A binder for this site has to cover exposed aromatic and aliphatic side chains while also accommodating the charged groups among them. The target is a PadR family transcriptional regulator from Lachnospiraceae. Its site pairs a helix bearing tyrosines and glutamates with neighbouring strands that display isoleucines and arginines.

The target sequence is: MGVKENIGKGTIELVLMSMLLEEDMYGYQLVQSISKLSNGVLSINTGAMYTSLYKLEEEGYITSISTKVKNRQIRIYYHLTDSGRDYREVLLSEYLELQKAMNCLLKIEKKE

The starting design, a helical minibinder of 74 residues, is: SREEKVERLLRKFREYYKLALREIKKGETSKEDEKGILMFALAYANAALKLDPSADYPEIRAARKLLEEYERYL

Folding the sequences together gives this model.
């Protein structure tokens, strides 16, 4: 059980909203994109991802869009709302403050 | 209220579960996309159960059993 496997709920939500910043994505696309951009360091459990997606939708930070792709195929795309963009900024700010604090505690950052 | 939130969550579960069943019957949507719809539906059901453990209705149990089939093949 390592540090990579203990990713917290708030971090998952921040990552998902960040992936959705510039385009709508569907579930498999989110899983693949996160793994690819993190060079395989982050492997999000799909159940945990859908739990986070439901919570984000319930709070109005994303919407789910049932889209017909090709003839007759249905795919659910997720879309980051304007309030979701604002919430992401809050989470990002909190993450950066935590990272700064952790750098000091772990003796990585010696000044500034 | 808690009861109103549980009902809203169950309504969302049923919406996505019916979509999943419709797509499965059509046979034209990929298994991965069908699994995604089903998992999203179950996220809503699980949230409802957390608020009201007695809400474990037969349709929720059926949805979980169906998801097990997708996890064997995907």
């Amino acid at each position: 059980m390592g540090v990579k496997e203990n990713i917290g709920k708030g971090t998952i939500e921040l990552v998902l909203m960040s992936m959705l910043l510039e385009e709508d994505m569907y579930g498999y696309q989110l899983v693949q994109s996160i793994s690819k951009l993190s060079n395989g360091v982050l492997s999000i459990n799909t159940g945990a991802m859908y739990t986070s997606l439901y919570k984000l939708e319930e709070e109005g930070y994303i919407t789910s869009i049932s889209t017909k792709v090709k003839n007759r195929q249905i795919r659910i795309y997720y879309h980051l709302t304007d309030s979701g963009r604002d919430y992401r900024e809050v989470l990002l700010s909190e993450y950066l403050e935590l990272q700064k604090a952790m750098n000091c505690l772990l003796k990585i950052e010696k000044k500034e | 209220s808690r009861e109103e939130k549980v009902e809203r969550l169950l309504r969302k579960f049923r919406e996505y579960y019916k979509l999943a069943l419709r797509e499965i019957k059509k046979g034209e949507t990929s298994k991965e996309d069908e699994k995604g719809i089903l998992m999203f539906a179950l996220a809503y059901a699980n949230a409802a159960l957390k608020l009201d453990p007695s809400a474990d209705y037969p349709e929720i149990r059926a949805a979980r059993k169906l998801l097990e089939e997708y996890e064997r093949y995907l």

Every structure and binding outcome described here is computed rather than measured.

In the starting model, the binder's second helix lays M39, F40, A43, Y44 and A47 against the target surface around Y50 and Y54. Its first helix and the following loop reach target E57, E58 and the strand from R72 to I76. Each candidate is an edited copy of the baseline, the best binder so far, and is compared with it.

The first candidate changes F to W at position 40, in the second helix. For this variant, predicted binding improves. The phenylalanine already lies against target Y50, L53, Y54, E57, S64 and Y78, and the larger indole keeps these neighbours while reaching I76. Fuller coverage of the surface between helix and strands plausibly outweighs the loss of salt bridges from binder R8 and K12. W40 joins the baseline.

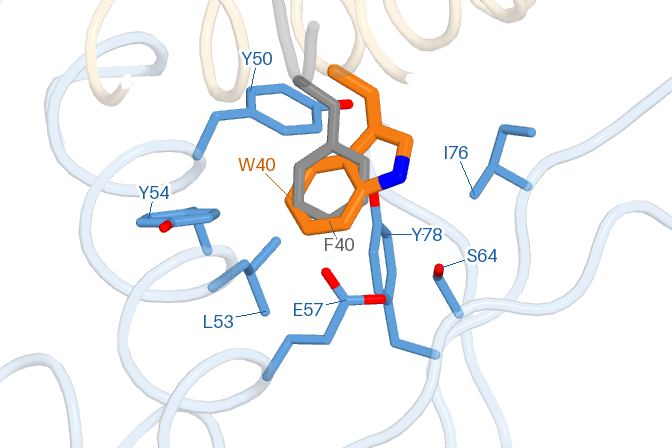
F to W at position 40, with the old side chain gray, the new one orange, and target residues including Y50, Y54 and I76 blue. Here and below, any dashes link polar atoms that lie close in one sampled model; the discussion ignores those that don't recur across predictions.

Next comes L to Y at position 9, in the first helix; relative to the baseline, modelled binding deteriorates. The leucine rests against target Y54, whereas the tyrosine touches and hydrogen bonds to both Y54 and E58. These added contacts do not explain the decline, and L9 stays.

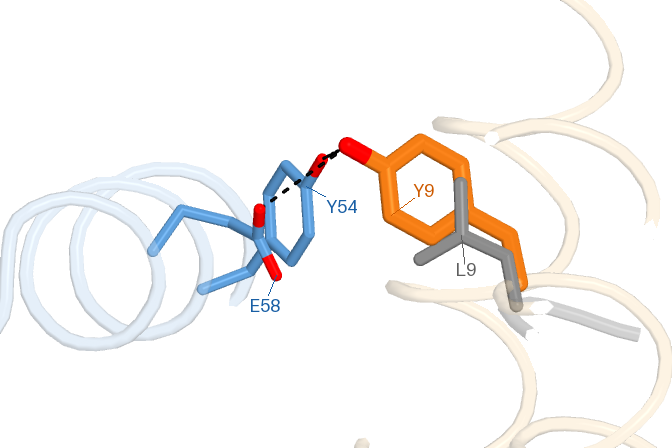
L to Y at position 9, beside target Y54 and E58.

The computed effect of D to L at position 33, in the second helix, is strongly detrimental. The aspartate lies against target R75 and forms a salt bridge with it. With leucine, the binder cannot be reliably placed on the target, which suggests that this charge pairing helps anchor it.

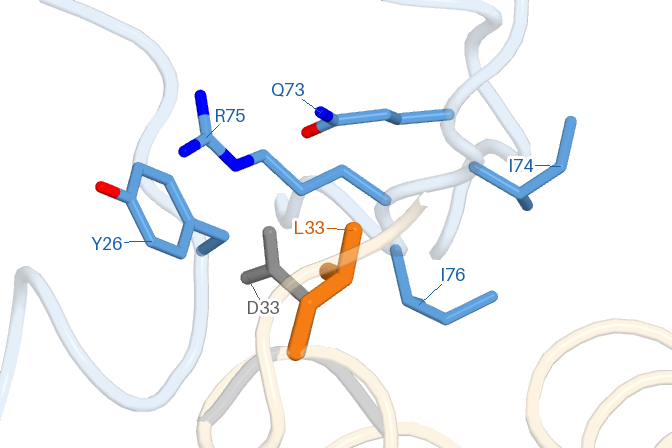
D to L at position 33, laid onto the baseline pose near target Y26, I74 and R75.

If K to N at position 18 is built into the first helix, the target is expected to find the binder an essentially unchanged partner. Neither side chain makes a lasting target contact, so the lost charge probably matters little. The baseline keeps K18.

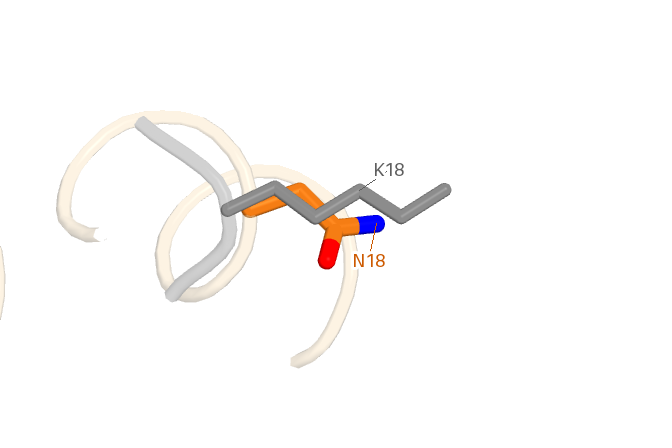
K to N at position 18, with no target residue close enough to draw.

If you make E to S at position 28 and S to G at position 30, predicted binding stays about level. In this binder loop, E28 has a salt bridge to target R72 and a backbone hydrogen bond to Q73, while S28 only grazes N71 and Q73. G30 gives up a faint contact with Q73. These loop interactions appear dispensable, but neither edit is kept.

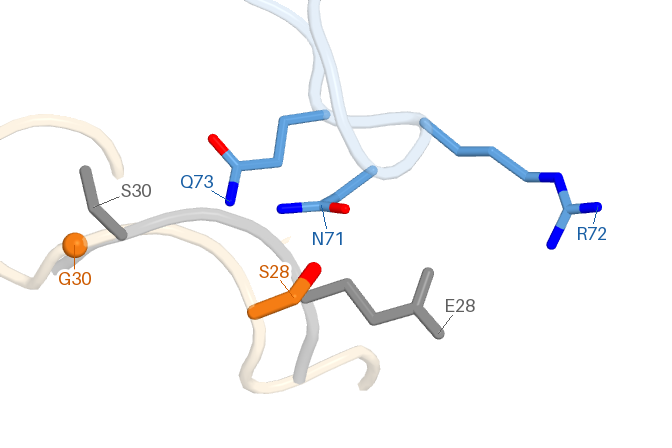
E to S at position 28 and S to G at position 30, near target N71, R72 and Q73.

For the candidate with W to Y at position 40, predicted binding deteriorates sharply. Tyrosine still meets target Y50, L53, Y54 and Y78 and forms a hydrogen bond to E57, but it no longer covers S64 or I76. In this baseline, the new polar bond seems a poor exchange for the indole's reach toward the strands.

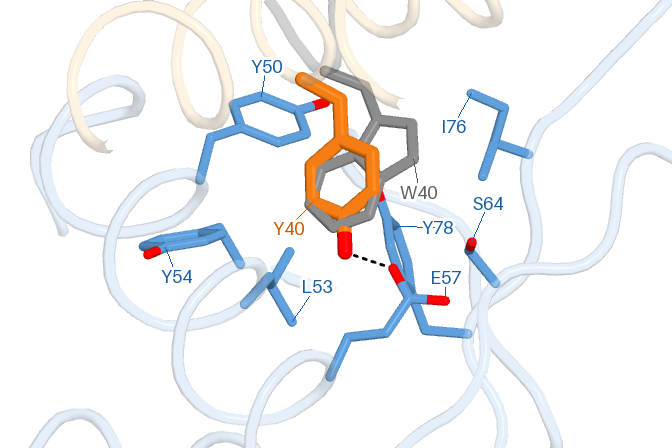
W to Y at position 40, among target Y54, E57, S64 and I76.

With Y to F at position 44, in the second helix, modelled binding remains close to the baseline. Removing the hydroxyl removes a hydrogen bond to target E57, while the ring stays against Y54. The ring therefore looks like the more useful part, though Y44 is retained.

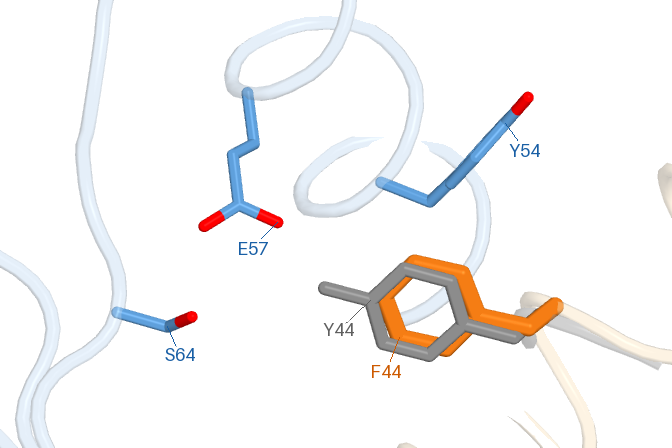
Y to F at position 44, beside target Y54, E57 and S64.

The predicted effect of E to N at position 23 with Y to E at position 44 is severely detrimental. In the baseline, binder E23 leans on target I74, and binder Y44 engages target Y54 and E57. The candidate yields no dependable bound arrangement. Replacing a ring with a carboxylate near E57 could both remove packing and add repulsion, but neither edit is tested alone.

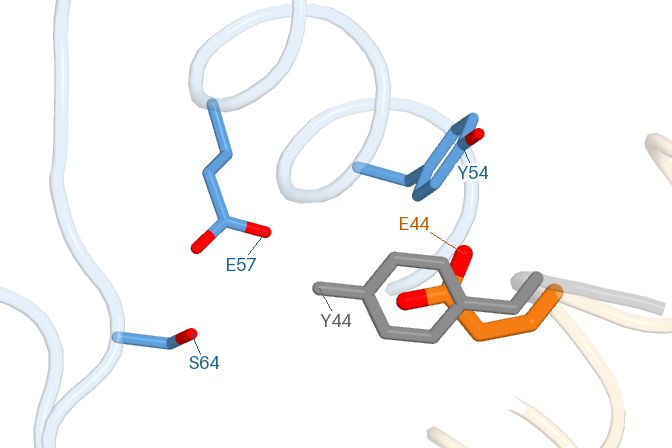
Y to E at position 44, near target Y54, E57 and S64.

If A to G at position 45 and E to K at position 68 are introduced, the target is expected to find the binder a tighter partner. These positions, in the second and third helices, have no persistent target contact before or after. The binder's terminal L74, however, now settles against target Y28 and Q32. An indirect adjustment of the fold is one possible cause, and the credit cannot be divided. Both edits enter the baseline.

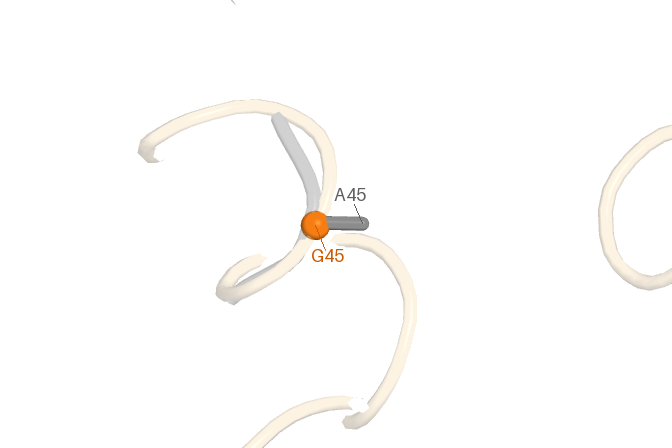
A to G at position 45, with no target residue within drawing range.

If you make K to R at position 5 and I to L at position 37, computed binding goes down. In the first helix, K5 forms a salt bridge with target E58, which R5 hardly reaches. In the second, I37 spans target I74 and I76, whereas L37 meets only I76. Either loss could contribute, and both edits are dropped.

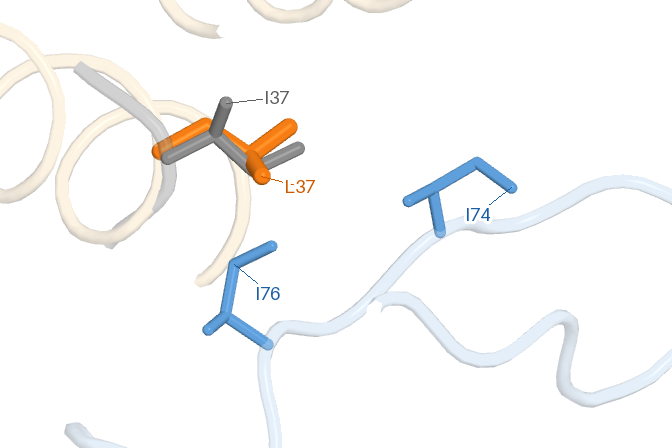
I to L at position 37, beside target I74 and I76.

For the candidate combining E to V at position 28 with W to Y at position 40, predicted binding is about unchanged. Valine gives up the salt bridge to target R72 and rests on Q73. Tyrosine again loses target S64 and I76 and bonds to E57, while binder L19 picks up I76 and binder K12 pairs with E57. These contacts may compensate, but both the partner edit and the baseline differ from the earlier Y40 candidate, so the reason for the milder result is uncertain. The baseline stands.

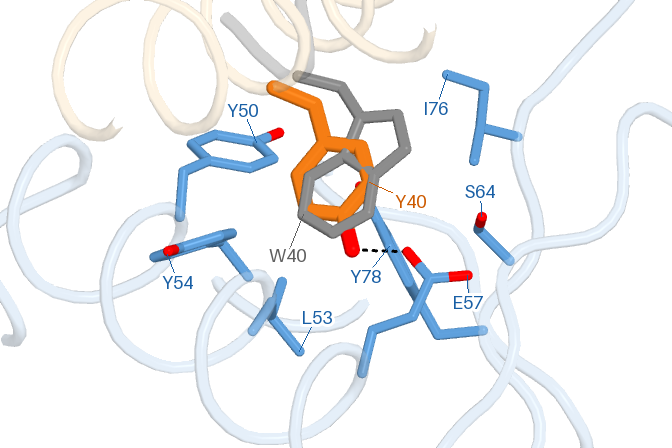
W to Y at position 40, with target Y50, Y54, E57 and I76.

The next candidate carries Y to H at position 16 and I to M at position 37; modelled binding falls far below the baseline. Binder Y16, in the first helix, and I37 both lie against target I76. Histidine makes no stable contact and methionine touches only target I74. Uncovering the hydrophobic I76 is a plausible cause, though each edit's share is unknown.

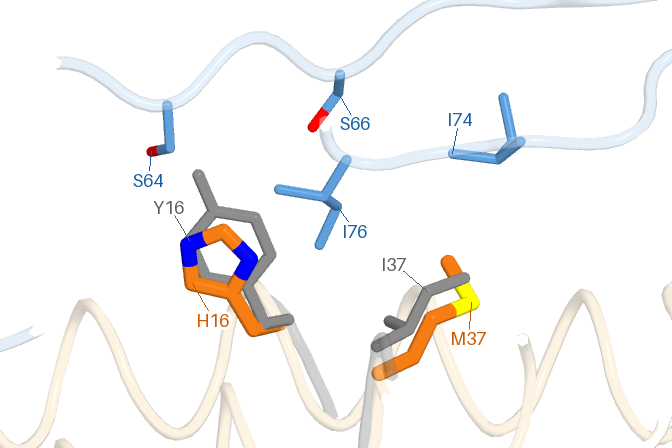
Y to H at position 16 and I to M at position 37, near target S64, S66, I74 and I76.

The computed effect of A to I at position 47, in the second helix, is detrimental. Both residues touch target Y54, so the contacts alone give no explanation. A bulky, beta-branched side chain may fit less comfortably here than alanine, which also favors helices more. A47 stays.

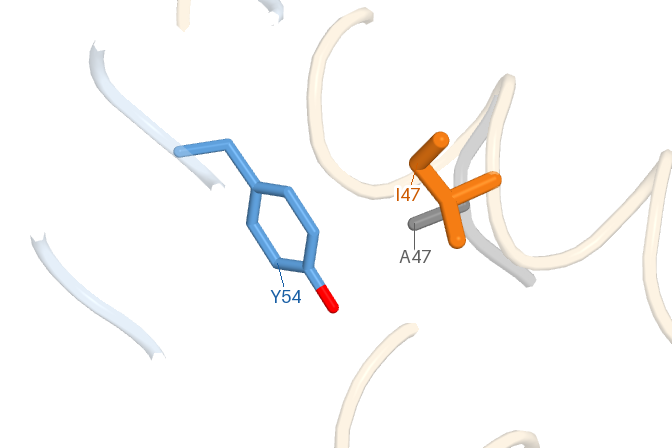
A to I at position 47, beside target Y54.

If L to K at position 66 is placed in the third helix, the target should, by prediction, find much the same partner. Neither residue consistently reaches the target, which fits the neutral result. The edit is not carried forward.

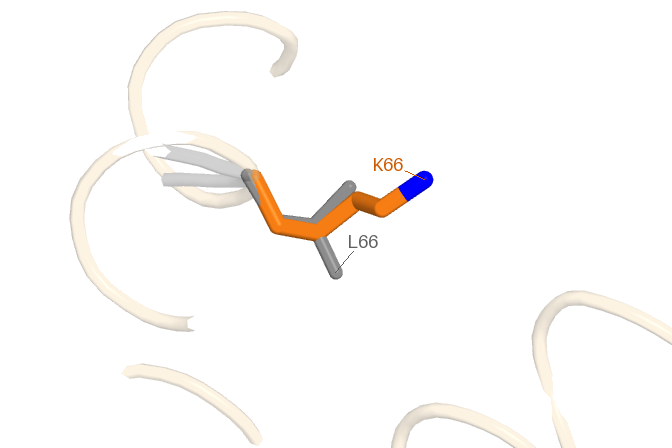
L to K at position 66, with no target residue near enough to show.

If you make R to Y at position 8 and W to I at position 40, predicted binding goes down. In the first helix, Y8 lies against target E58, which R8 only brushes. I40 contacts Y50, L53 and Y54 on the target helix but loses E57 and the strand residues S64, I76 and Y78. That shorter reach is a likely contributor, although the pair does not isolate it.

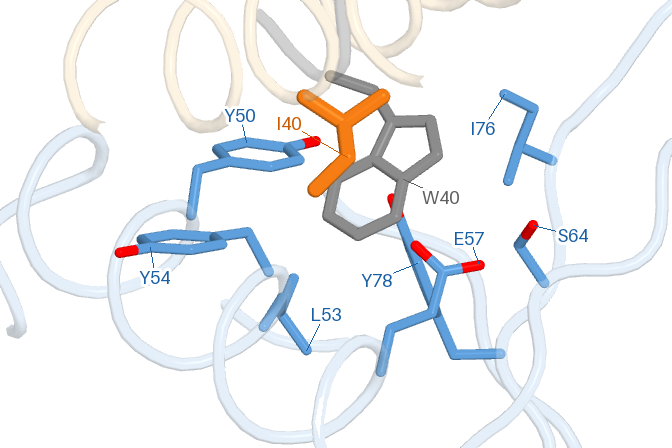
W to I at position 40, among target Y50, L53, Y54, I76 and Y78.

For the candidate with E to V at position 28 and W to F at position 40, modelled binding holds roughly steady. Valine only skims target N71, R72 and Q73, while phenylalanine loses E57 and I76 and gains Y50. Once again, binder L19 reaches target I76 and binder K12 pairs with E57, perhaps making up for the smaller ring. Neither edit is adopted.

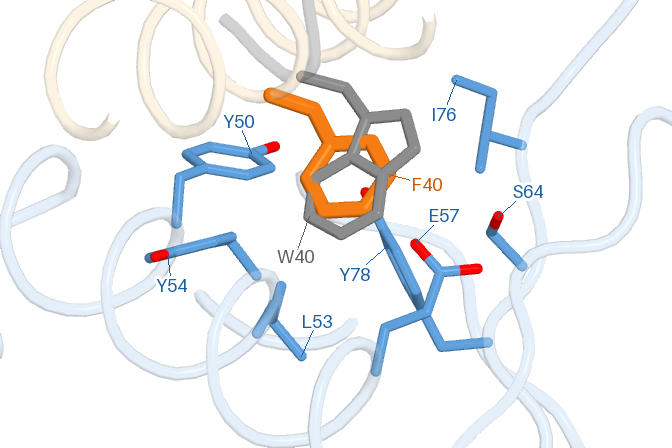
W to F at position 40, with target Y50, Y54, S64 and I76.

With T to S at position 29, in the loop after the first helix, predicted binding improves on the baseline. Threonine hydrogen bonds to the backbone of target I74. Serine makes only glancing contact with Q73 and I74, and binder E23 now bonds to that backbone instead. Removing the methyl group may let the loop and helix settle more favorably against the strand. S29 joins the baseline.

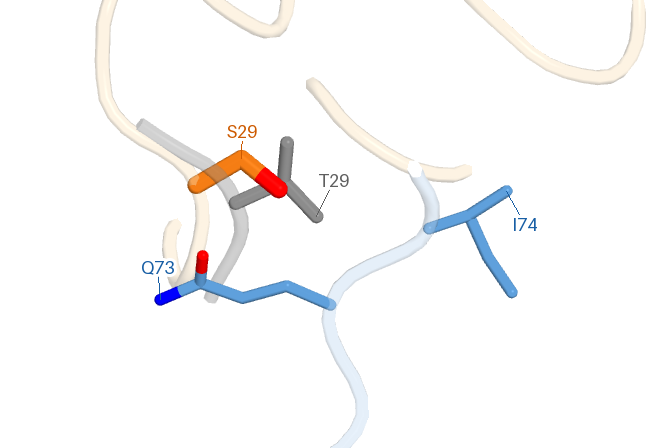
T to S at position 29, beside target Q73 and I74.

The modelled effect of I to Y at position 37 is strongly detrimental. Isoleucine sits on target I76. Tyrosine leaves it, lying against I74 and hydrogen bonding to Q73 and the I74 backbone, while binder D33 loses its packing against target R75. The new bonds apparently cannot repay the disturbed fit along this strand.

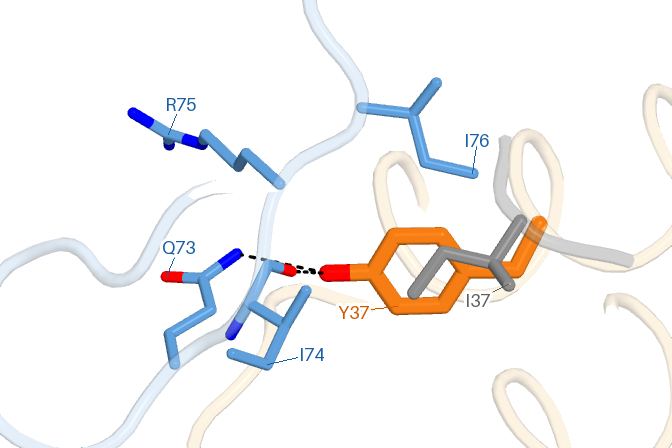
I to Y at position 37, near target Q73, I74, R75 and I76.

If Y to H at position 16 and A to L at position 47 are combined, the target is expected to find the binder a far looser partner. In the baseline, these positions cover target I76 and Y54 respectively. The candidate has no trustworthy docked structure from which to read new contacts. Both positions also feature in earlier declines, so either edit could be responsible.

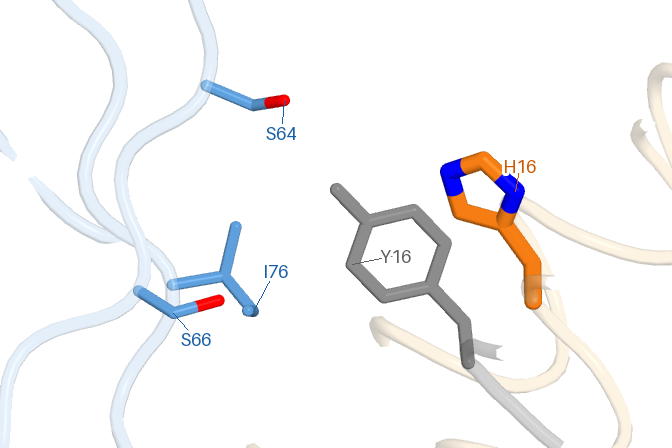
Y to H at position 16, near target S64, S66 and I76.

The best design overall carries F to W at position 40, A to G at position 45, E to K at position 68 and T to S at position 29. Its predicted binding is far better than that of the starting design, and its interface is modelled with confidence.

Its sequence is: SREEKVERLLRKFREYYKLALREIKKGESSKEDEKGILMWALAYGNAALKLDPSADYPEIRAARKLLKEYERYL

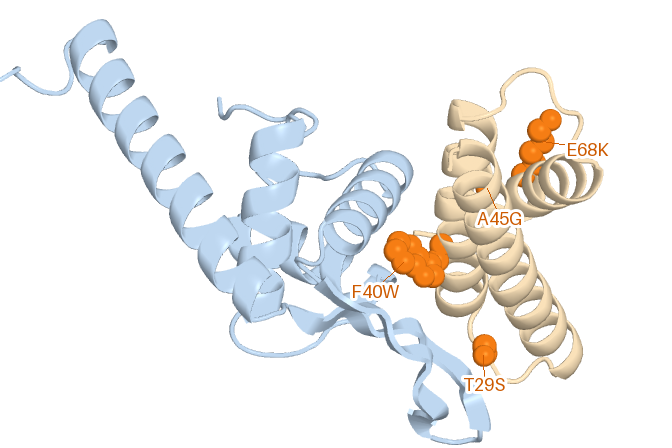
The whole final complex, with the target pale blue, the binder pale orange, and side chains that differ from the start as orange spheres.

The predictions favor a binder that spans the target's helix and strands with a large aromatic residue at position 40. Tryptophan does best in single-edit comparisons, while phenylalanine and tyrosine keep pace only in later candidates that also carry V28. Binder I37 and Y16 cover target I76, and every candidate replacing either fares worse, although position 16 is never edited alone. Around target Y54, the models favor leucine at binder position 9, an aromatic ring at 44 and a small alanine at 47.

Among polar positions, they favor aspartate at 33, opposite target R75, and serine at 29, with binder E23 bonding to the backbone of target I74. The salt bridge from binder E28 and the hydroxyl of Y44 appear optional. Binder G45 and K68 help as a pair, apparently indirectly. The predictions argue against leucine at 33, tyrosine at 9 or 37, extra bulk at 47 and, less certainly, an acid at 44 or an aliphatic residue at 40. On this surface, added hydrogen bonds are a poor guide to predicted binding, especially when they come at the expense of packing.